Scientist: The target is ribose-phosphate diphosphokinase, and these are the two starting sequences.

Target: MSLGIQTYQGAVNPSHQQANFYRLPAASDENHYRLFQFGAGENHVQLLVSPAKRVTIYFGYRGDHSMIQLLLLTDALRRSGAEQIDLLLPYMPGARQDRVCNVGEALSVKVYASLINQQQYASVSVFDPHSDVTAALLDRVQVIDNHSFVAAIAAQLTGELVLVSPDAGANKKVFGLAKALKGMPVIRADKHRDVVNGHIIATEVFCDDLSGKTCLIVDDICAGGRTFIELAIKLKQKGAQSVILIVSHYEDKANELALRDAGIDRLFCTDSLGTPTHISSEFCDCHAVLSYMNY

Starting binder, the first reference: PLSLLDYFSRNYKFIAMVPSKKGYVLFTFYDKKNKKYLYVVFPRKDLNAASALIESDEELTDEEADKLFDEIIRRLQ

In silico complex, binder last:
Amino acid sequence: MSLGIQTYQGAVNPSHQQANFYRLPAASDENHYRLFQFGAGENHVQLLVSPAKRVTIYFGYRGDHSMIQLLLLTDALRRSGAEQIDLLLPYMPGARQDRVCNVGEALSVKVYASLINQQQYASVSVFDPHSDVTAALLDRVQVIDNHSFVAAIAAQLTGELVLVSPDAGANKKVFGLAKALKGMPVIRADKHRDVVNGHIIATEVFCDDLSGKTCLIVDDICAGGRTFIELAIKLKQKGAQSVILIVSHYEDKANELALRDAGIDRLFCTDSLGTPTHISSEFCDCHAVLSYMNY
Amino acid sequence: PLSLLDYFSRNYKFIAMVPSKKGYVLFTFYDKKNKKYLYVVFPRKDLNAASALIESDEELTDEEADKLFDEIIRRLQ
Repeated sequence: MSLGIQTYQGAVNPSHQQANFYRLPAASDENHYRLFQFGAGENHVQLLVSPAKRVTIYFGYRGDHSMIQLLLLTDALRRSGAEQIDLLLPYMPGARQDRVCNVGEALSVKVYASLINQQQYASVSVFDPHSDVTAALLDRVQVIDNHSFVAAIAAQLTGELVLVSPDAGANKKVFGLAKALKGMPVIRADKHRDVVNGHIIATEVFCDDLSGKTCLIVDDICAGGRTFIELAIKLKQKGAQSVILIVSHYEDKANELALRDAGIDRLFCTDSLGTPTHISSEFCDCHAVLSYMNY
Repeated sequence: PLSLLDYFSRNYKFIAMVPSKKGYVLFTFYDKKNKKYLYVVFPRKDLNAASALIESDEELTDEEADKLFDEIIRRLQ
């Protein structure tokens, strides 16, 4: 027992083993590096396991502070001998702010992309990004679609499955998905506006009858989930036997009771933004996004 | 623990899935290393076990894949 050596500088891997995979945030049983803050609030990173020459970082965005932690981890890895770093970035921060809608707004996705590009990763893999703007802005990007994720869910479901495109903007992605899910039909939906008062009257579902159907609403992200409530109600009014919501990214902000009351039976998501904690595990199934990123 | 489907999804390129027929699903993967298409039939209720695995040098057409799937299902009954 060495009492004077219990400082944090003494943790060295004696087997000369090198890590080629670093997670940020770290898994509960991983000890590849430590994070801490100085008194002024600066984040800092110290490696505890030396890197191989080729390394992959899994970066799960957890708010803007995590962007600085990623940059620090990248620097620590290079100082310690990493020569090629590949980035797994399942959720691209700022992706939904991909145009200037109001005077004076920042172009958020460009700012985040600039930070990532400055790191000169050998590759950047993103999972089901919001739009083509993400791929246009990121250097050496590889886009991974949601097809295998949705297929894994659909494989476990019963009944006659149909895909639902929630609006015209989603049509291209959902028809591409339907092509990979051979024989799965697509139901389209869109919004109507009342020309007299300007209010959105309702979502229209372009079918006559959904009796016996299990409807899969597929989208890239769910925040509060309000955008799916009216659609789910309309699907149930058309006779849908089940309504399933499948989103690649989940912000852990949905009102579970409101979704259930609208007729949504299950929510499926990935852990790209973390494992949900504000929704029951009986209603929400969270998949590991790494199972679908083929790294 | 990873399911067998998760293993295939991590190690091979996903190509397509044929929706459930009689309690089975057909997944198509591509093995880049060996240059083989993998046609894998899983029981819908147990994605940890493959009921069939067929390798092919060429990607089957949709009609050929459906015939293969139907033949496998017939043998499993």

Every structure and binding outcome we discuss is the output of a structure prediction model, not a laboratory measurement. The first design combines L5V, V18Q, F27P and K32S. Verdict on the set?

Colleague: Detrimental, by a large predicted margin, so the reference stays. In the reference, Leu5 on the first helix lies against the target's Ala152, Val18 on the first strand covers Lys182, and Phe27 on the second strand sits on Ala151 and Ala155. Lys32, in a loop, only grazes Asn294. With all four changed, the model has no firm placement for the binder. Replacing Phe27 with the much smaller proline probably costs apolar contact, but the four mutations can't be separated here.

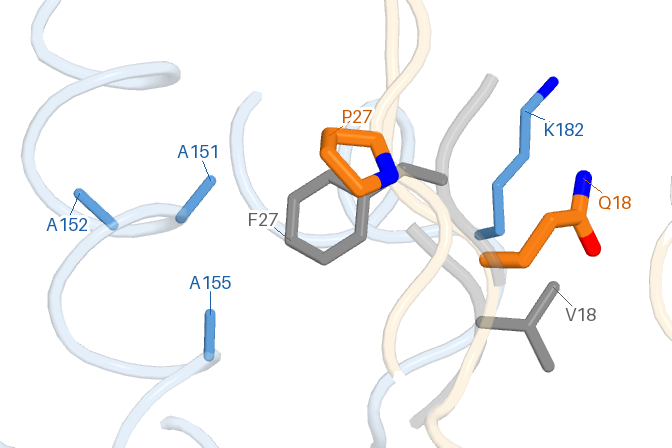
Close-up of F27P and V18Q, with the old side chains in gray, the new ones in orange and the target's Ala151, Ala152, Ala155 and Lys182 in blue. Throughout, dashed lines are the polar contacts of just the one model drawn; the text goes by what most predictions agree on, which may be fewer bonds.

Scientist: Does M17N, on its own, improve binding to the target?

Colleague: No, it is predicted to make binding much worse, and the reference is unchanged. Met17 is on the first strand. Its side chain rests on the target's Ala151, Ala154 and Leu181, while its backbone hydrogen-bonds to the backbone of Ala180 and Lys182. With asparagine there, the predicted complex is no longer reliable. The likely reason is polarity: asparagine's amide is a poor partner for an alanine and leucine surface.

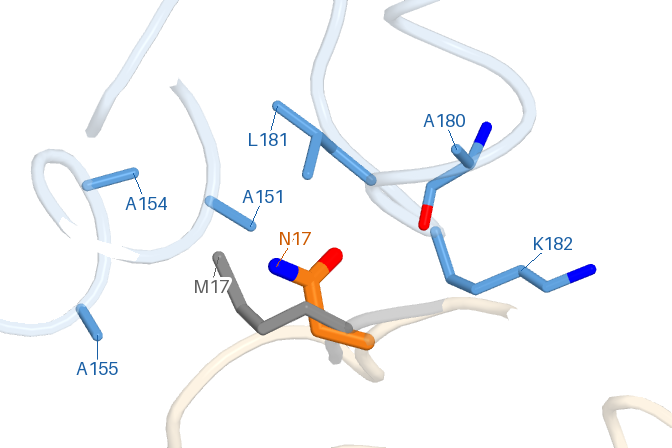
Close-up of M17N, laid onto the earlier design's pose, with the target's Ala151, Ala154, Ala155, Ala180, Leu181 and Lys182.

Scientist: I'd be much obliged if you could tell me whether Y12Q, M17F, K32Q and D62Y together improve the affinity of this binder for the target.

Colleague: No, predicted affinity drops sharply, and the reference holds. Tyr12 and Lys32 are loop residues that just brush the target's Asn294, so they have little to lose. Met17 has the contacts I described, and Asp62, on the second helix, forms a salt bridge with the target's Lys182. Tyrosine carries no negative charge to replace that bridge, which may contribute. Phenylalanine at 17 is apolar but bulkier, and its share of the blame can't be isolated.

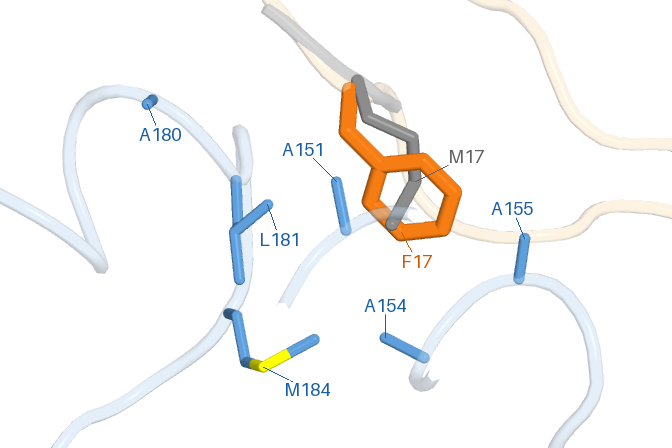
Close-up of M17F, laid onto the earlier design's pose, with the target's Ala151, Ala154, Ala155, Ala180, Leu181 and Met184.

Scientist: If the S9I variant were made, would it lose grip on the target?

Colleague: No, its grip is predicted to tighten, and this design becomes the reference. Ser9 is on the first helix, where it makes only slight contact with the target's Ser291 and Asn294. Isoleucine lies against Tyr292 instead. A larger, apolar side chain probably gains more from that aromatic neighbor than a small hydroxyl does.

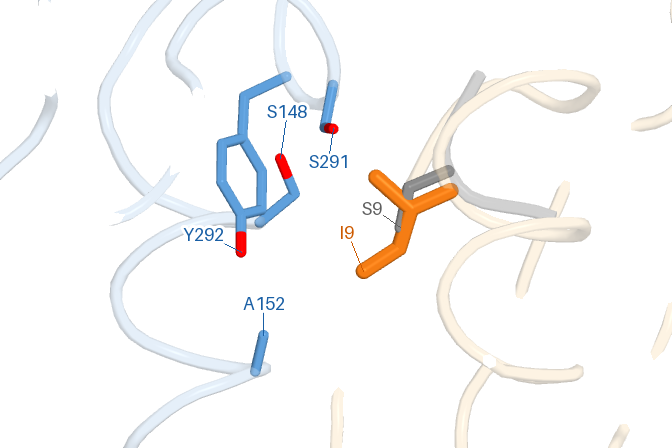
Close-up of S9I, with the target's Ser148, Ala152, Ser291 and Tyr292.

Scientist: With Ile9 in place, if you tried Y12L in the binder, what outcome for binding would you anticipate?

Colleague: Essentially no change is predicted, so Tyr12 stays in the reference. Its light touch on the target's Asn294 disappears with leucine, and Leu5 also loses its packing on Ala152. Neither loss shifts the outcome noticeably. My inference is that so slight a contact at position 12 contributes little.

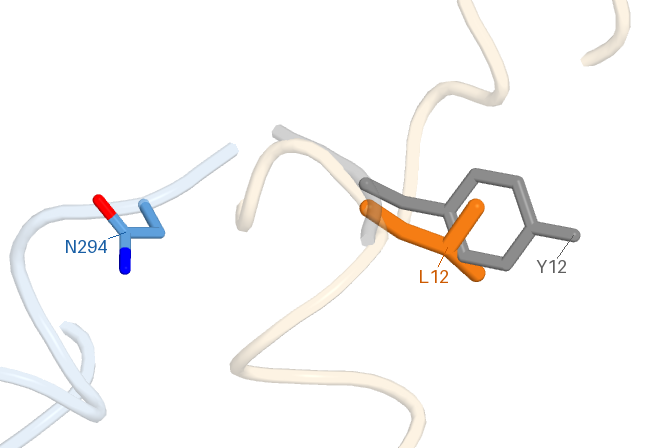
Close-up of Y12L, with the target's Asn294.

Scientist: Verdict on F14H?

Colleague: Detrimental, and heavily so in the predictions; the reference keeps Phe14. This residue begins the first strand and is buried against the target's His147, Ser148 and Ala151. With histidine, the model can't settle on a binding pose. Histidine is also aromatic, but it is smaller and more polar, so it probably fills this apolar contact less well.

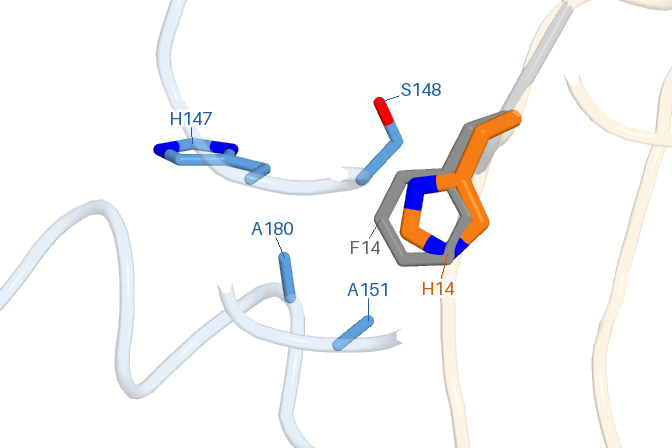
Close-up of F14H, laid onto the earlier design's pose, with the target's His147, Ser148, Ala151 and Ala180.

Scientist: Does M17L improve binding to the target?

Colleague: No, it's predicted to be roughly neutral, and the reference keeps methionine. Leucine makes the same contacts: side-chain packing on the target's Ala151 and Leu181, and backbone hydrogen bonds with Ala180 and Lys182. Both residues are apolar and similar in size, which plausibly explains the tie. Asparagine, tried alone at this position, failed badly.

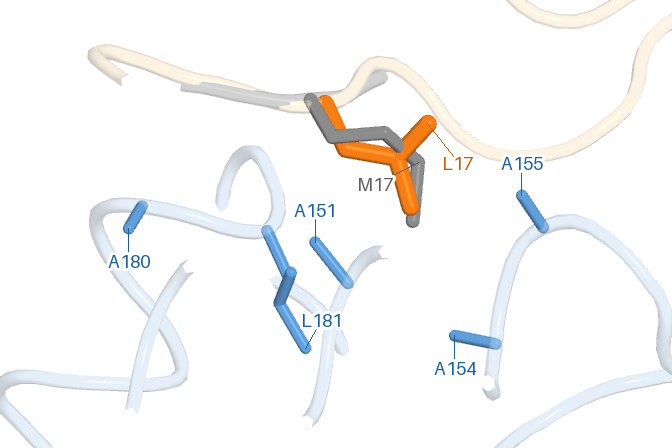
Close-up of M17L, with the target's Ala151, Ala154, Ala155, Ala180 and Leu181.

Scientist: I'd be much obliged if you could tell me whether F14Q improves the affinity of this binder for the target.

Colleague: No, predicted affinity falls a long way, and the reference is retained. Phe14 again gives up its place against the target's His147, Ser148 and Ala151, and no trustworthy pose replaces it. Glutamine is polar and has no aromatic ring, so it probably can't make up for the lost apolar surface.

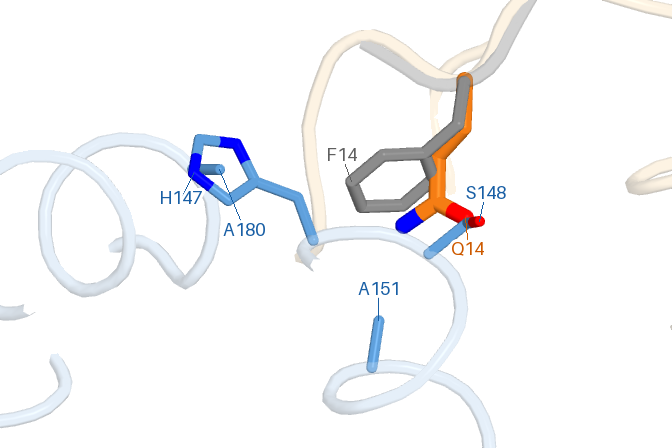
Close-up of F14Q, laid onto the earlier design's pose, with the target's His147, Ser148, Ala151 and Ala180.

Scientist: If the Y12F variant were made, would it lose grip on the target?

Colleague: No, its grip is predicted to stay the same, and the reference doesn't change. Phenylalanine is tyrosine without the hydroxyl, and it keeps the same faint contact with the target's Asn294. The hydroxyl therefore seems to matter little for binding.

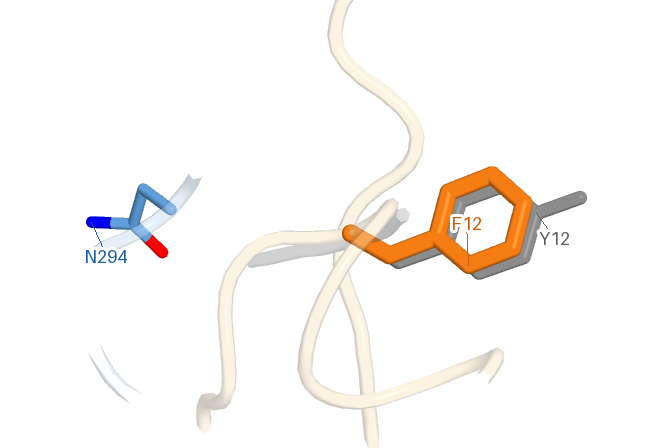
Close-up of Y12F, with the target's Asn294.

Scientist: If you tried F14L in the binder, what outcome for binding would you anticipate?

Colleague: A steep predicted decline, so Phe14 remains in the reference. Leucine is apolar, yet the model still loses confidence in how the binder sits. Histidine keeps an aromatic ring and leucine keeps apolar character, but neither is enough. The contact with His147, Ser148 and Ala151 seems to need phenylalanine's combination of size, aromaticity and low polarity.

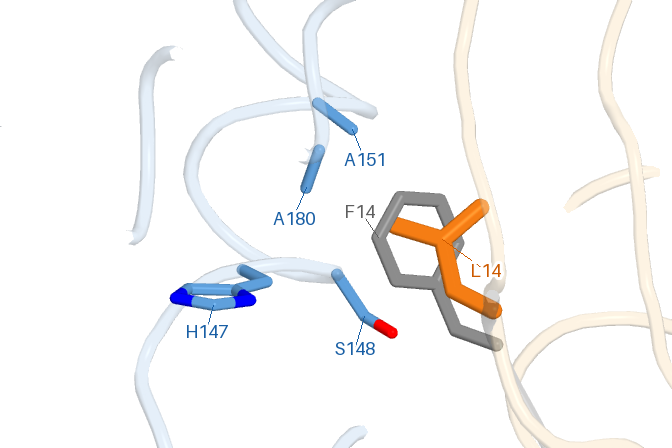
Close-up of F14L, with the target's His147, Ser148, Ala151 and Ala180.

Scientist: The next design has R10F, A16P, R44Q and D62S. Verdict?

Colleague: Detrimental, again by a wide predicted margin, and the reference stands. Arg10 on the first helix hydrogen-bonds to the target's Ser291 and packs against it. Ala16 on the first strand lies on Lys182, Arg44 in a loop covers Gln156, and Asp62 forms its salt bridge with Lys182. None of these contacts survives in a dependable pose. The set removes three charged side chains, which may be part of the problem, but no single mutation can be blamed.

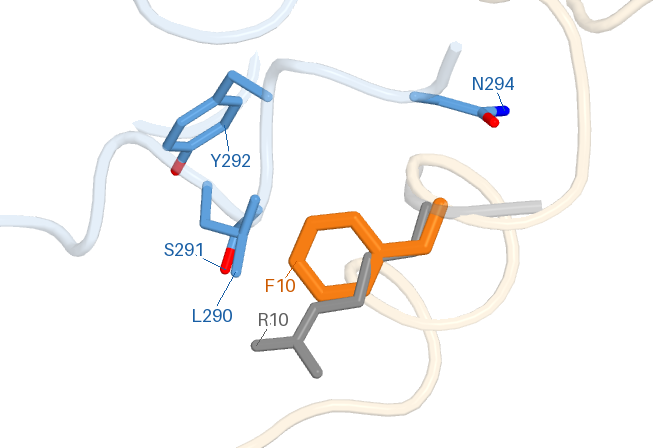
Close-up of R10F, laid onto the earlier design's pose, with the target's Leu290, Ser291, Tyr292 and Asn294.

Scientist: Does Y12W improve binding to the target?

Colleague: No, the prediction is roughly neutral, and the reference keeps Tyr12. Tryptophan is larger, but it still only skims the target's Asn294. Elsewhere, Arg44 shifts its packing from Gln156 to Ala155, with no clear net effect. Leucine, phenylalanine and tryptophan have now all matched tyrosine here, so the position appears tolerant.

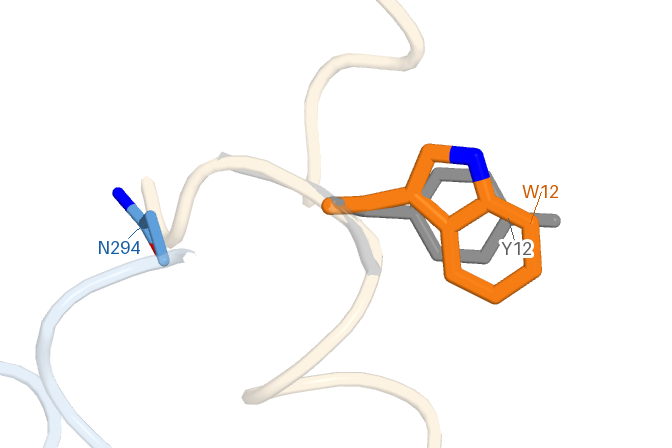
Close-up of Y12W, with the target's Asn294.

Scientist: I'd be much obliged if you could tell me whether P19V improves the affinity of this binder for the target.

Colleague: Yes, predicted affinity improves, and this design is the new reference. The local contacts don't explain it: Pro19, on the first strand, packs on the target's Lys182 and Met184, whereas Val19 has no lasting contact. The gains lie elsewhere. Arg44's side chain now hydrogen-bonds to the backbone of Ala154 and Leu157, though it leaves Gln156, and Leu47 packs on Ala155. Those new contacts may account for the improvement.

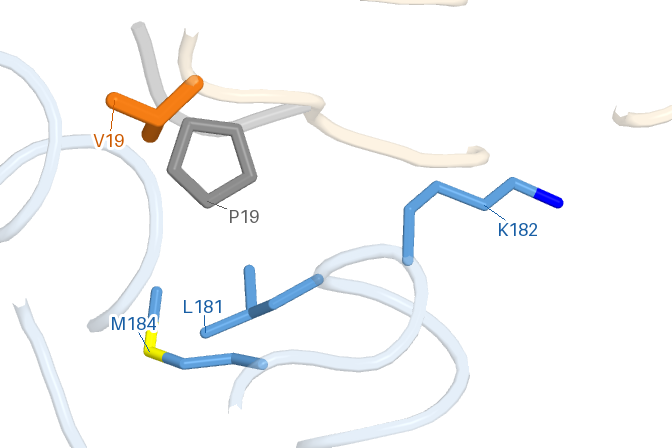
Close-up of P19V, with the target's Leu181, Lys182 and Met184.

Scientist: If a variant with L2E, D6E, N11M and V19L were made, would it lose grip on the target?

Colleague: No, its grip is predicted to tighten, and all four mutations pass into the reference. Residues 2 and 6 touch nothing on the target before or after. Asn11 gives up a marginal contact with Asn294 when it becomes methionine. Leu19, however, reaches the target's Leu161, which Val19 does not, while Met17 loses its packing on Ala155. Leucine's extra size plausibly helps, but the four were tested only together, so V19L can't claim the credit.

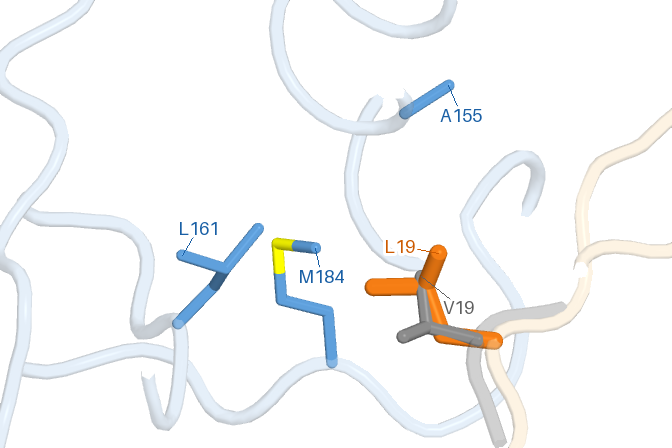
Close-up of V19L, with the target's Ala155, Leu161 and Met184.

Scientist: If you tried R75E in the binder, what outcome for binding would you anticipate?

Colleague: Essentially no change in the predictions, so the reference keeps Arg75. This residue is on the second helix and has no steady contact with the target, and neither does glutamate. Even a reversal of charge probably matters little this far from the interface.

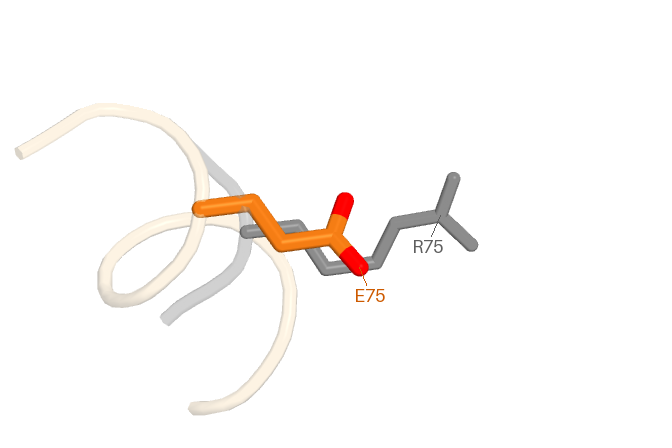
Close-up of R75E, where no target residue is close enough to be drawn.

Scientist: Verdict on V18L, R44K, A49S and S51D together?

Colleague: Detrimental, with a large predicted loss, and the reference is kept. Val18 packs on the target's Lys182, and Arg44's side chain hydrogen-bonds to the backbone of Ala154, Ala155 and Leu157. Ala49 and Ser51 have no steady contact. The changed binder has no confidently predicted position. Lysine keeps the positive charge but may not reproduce arginine's several hydrogen bonds; that remains a guess, since R44K was not tested alone.

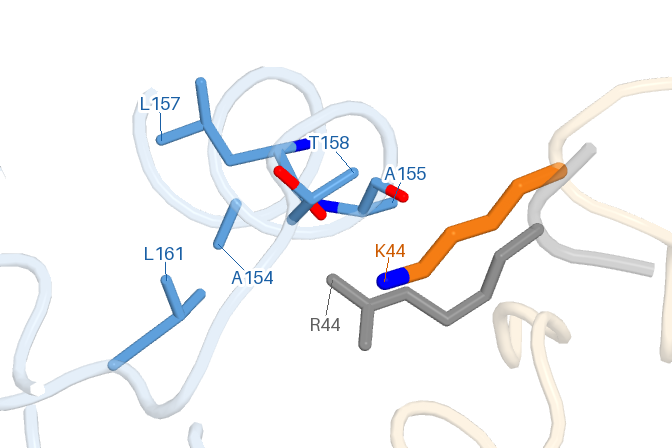
Close-up of R44K, laid onto the earlier design's pose, with the target's Ala154, Ala155, Leu157, Thr158 and Leu161.

Scientist: Does the combination of L5A, R10Y, A16G and D62E improve binding to the target?

Colleague: No, it is predicted to make binding far worse, and the reference is untouched. Here the contacts can still be compared. Ala5 loses Leu5's slight touch on Ala152 and Ala155, and Gly16 gives up Ala16's packing on Lys182 for a faint contact with Ala180. Glu62 still packs on Lys182, but the salt bridge is gone. Tyr10 does gain packing on Ser291, and Met17 on Ala155, while Phe27 loses Ala151. The smaller side chains at 5 and 16 and the missing salt bridge may all contribute, in unknown proportion.

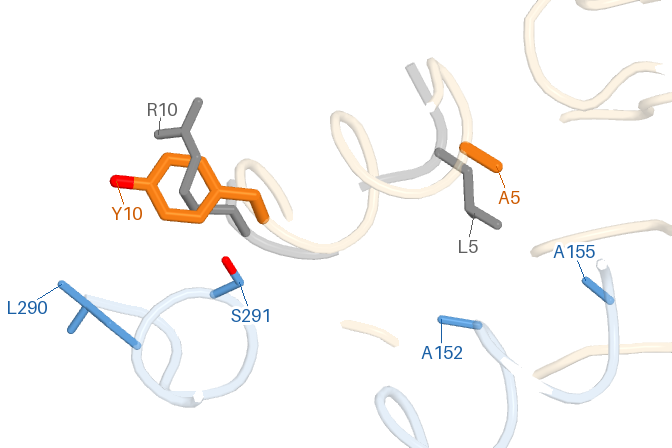
Close-up of R10Y and L5A, with the target's Ala152, Ala155, Leu290 and Ser291.

Scientist: Which design is the overall best, then?

Colleague: The reference that entered that last comparison. It carries S9I, L2E, D6E, N11M and, at position 19, leucine in place of the original proline. It is predicted to be far better than the starting binder, with a confident interface.

Final binder: PESLLEYFIRMYKFIAMVLSKKGYVLFTFYDKKNKKYLYVVFPRKDLNAASALIESDEELTDEEADKLFDEIIRRLQ

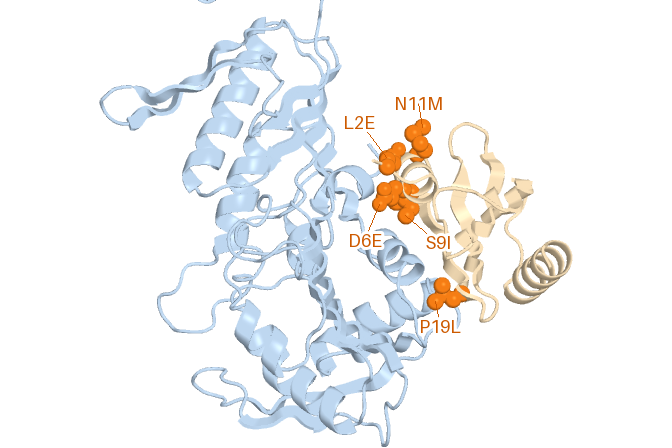
The whole final complex, with the target in pale blue, the binder in pale orange and the side chains that differ from the start as orange spheres.

Scientist: What does this target want from a binder?

Colleague: The predictions favor an apolar strand laid against the target's alanine-rich helices. Position 14 is the most demanding: keep phenylalanine, since histidine, glutamine and leucine each fail alone. Position 17 wants a medium-sized apolar side chain. Methionine and leucine perform alike and asparagine fails, while phenylalanine is unproven because it was tried only in a group.

On the first helix, isoleucine at 9 is favored for its contact with Tyr292. At 19, valine is predicted to beat proline, and leucine adds contact with Leu161, though its own benefit isn't isolated.

Around the target's Lys182, the best design keeps small apolar residues at 16 and 18 and the acidic Asp62. Arg44 offers its side chain to the backbone of Ala154, Ala155 and Leu157, and Phe27 and Leu47 add apolar packing. Keeping these is the cautious choice, because replacements at 16, 18, 27, 44 and 62 appeared only in failing groups, and 47 was never varied.

Avoid polar side chains at 14 and 17. Be wary, with less certainty, of proline at 16 or 27 and of losing the charge at 62. Positions 12 and 75 look free for other purposes: the single mutations tried there leave predicted binding about where it was.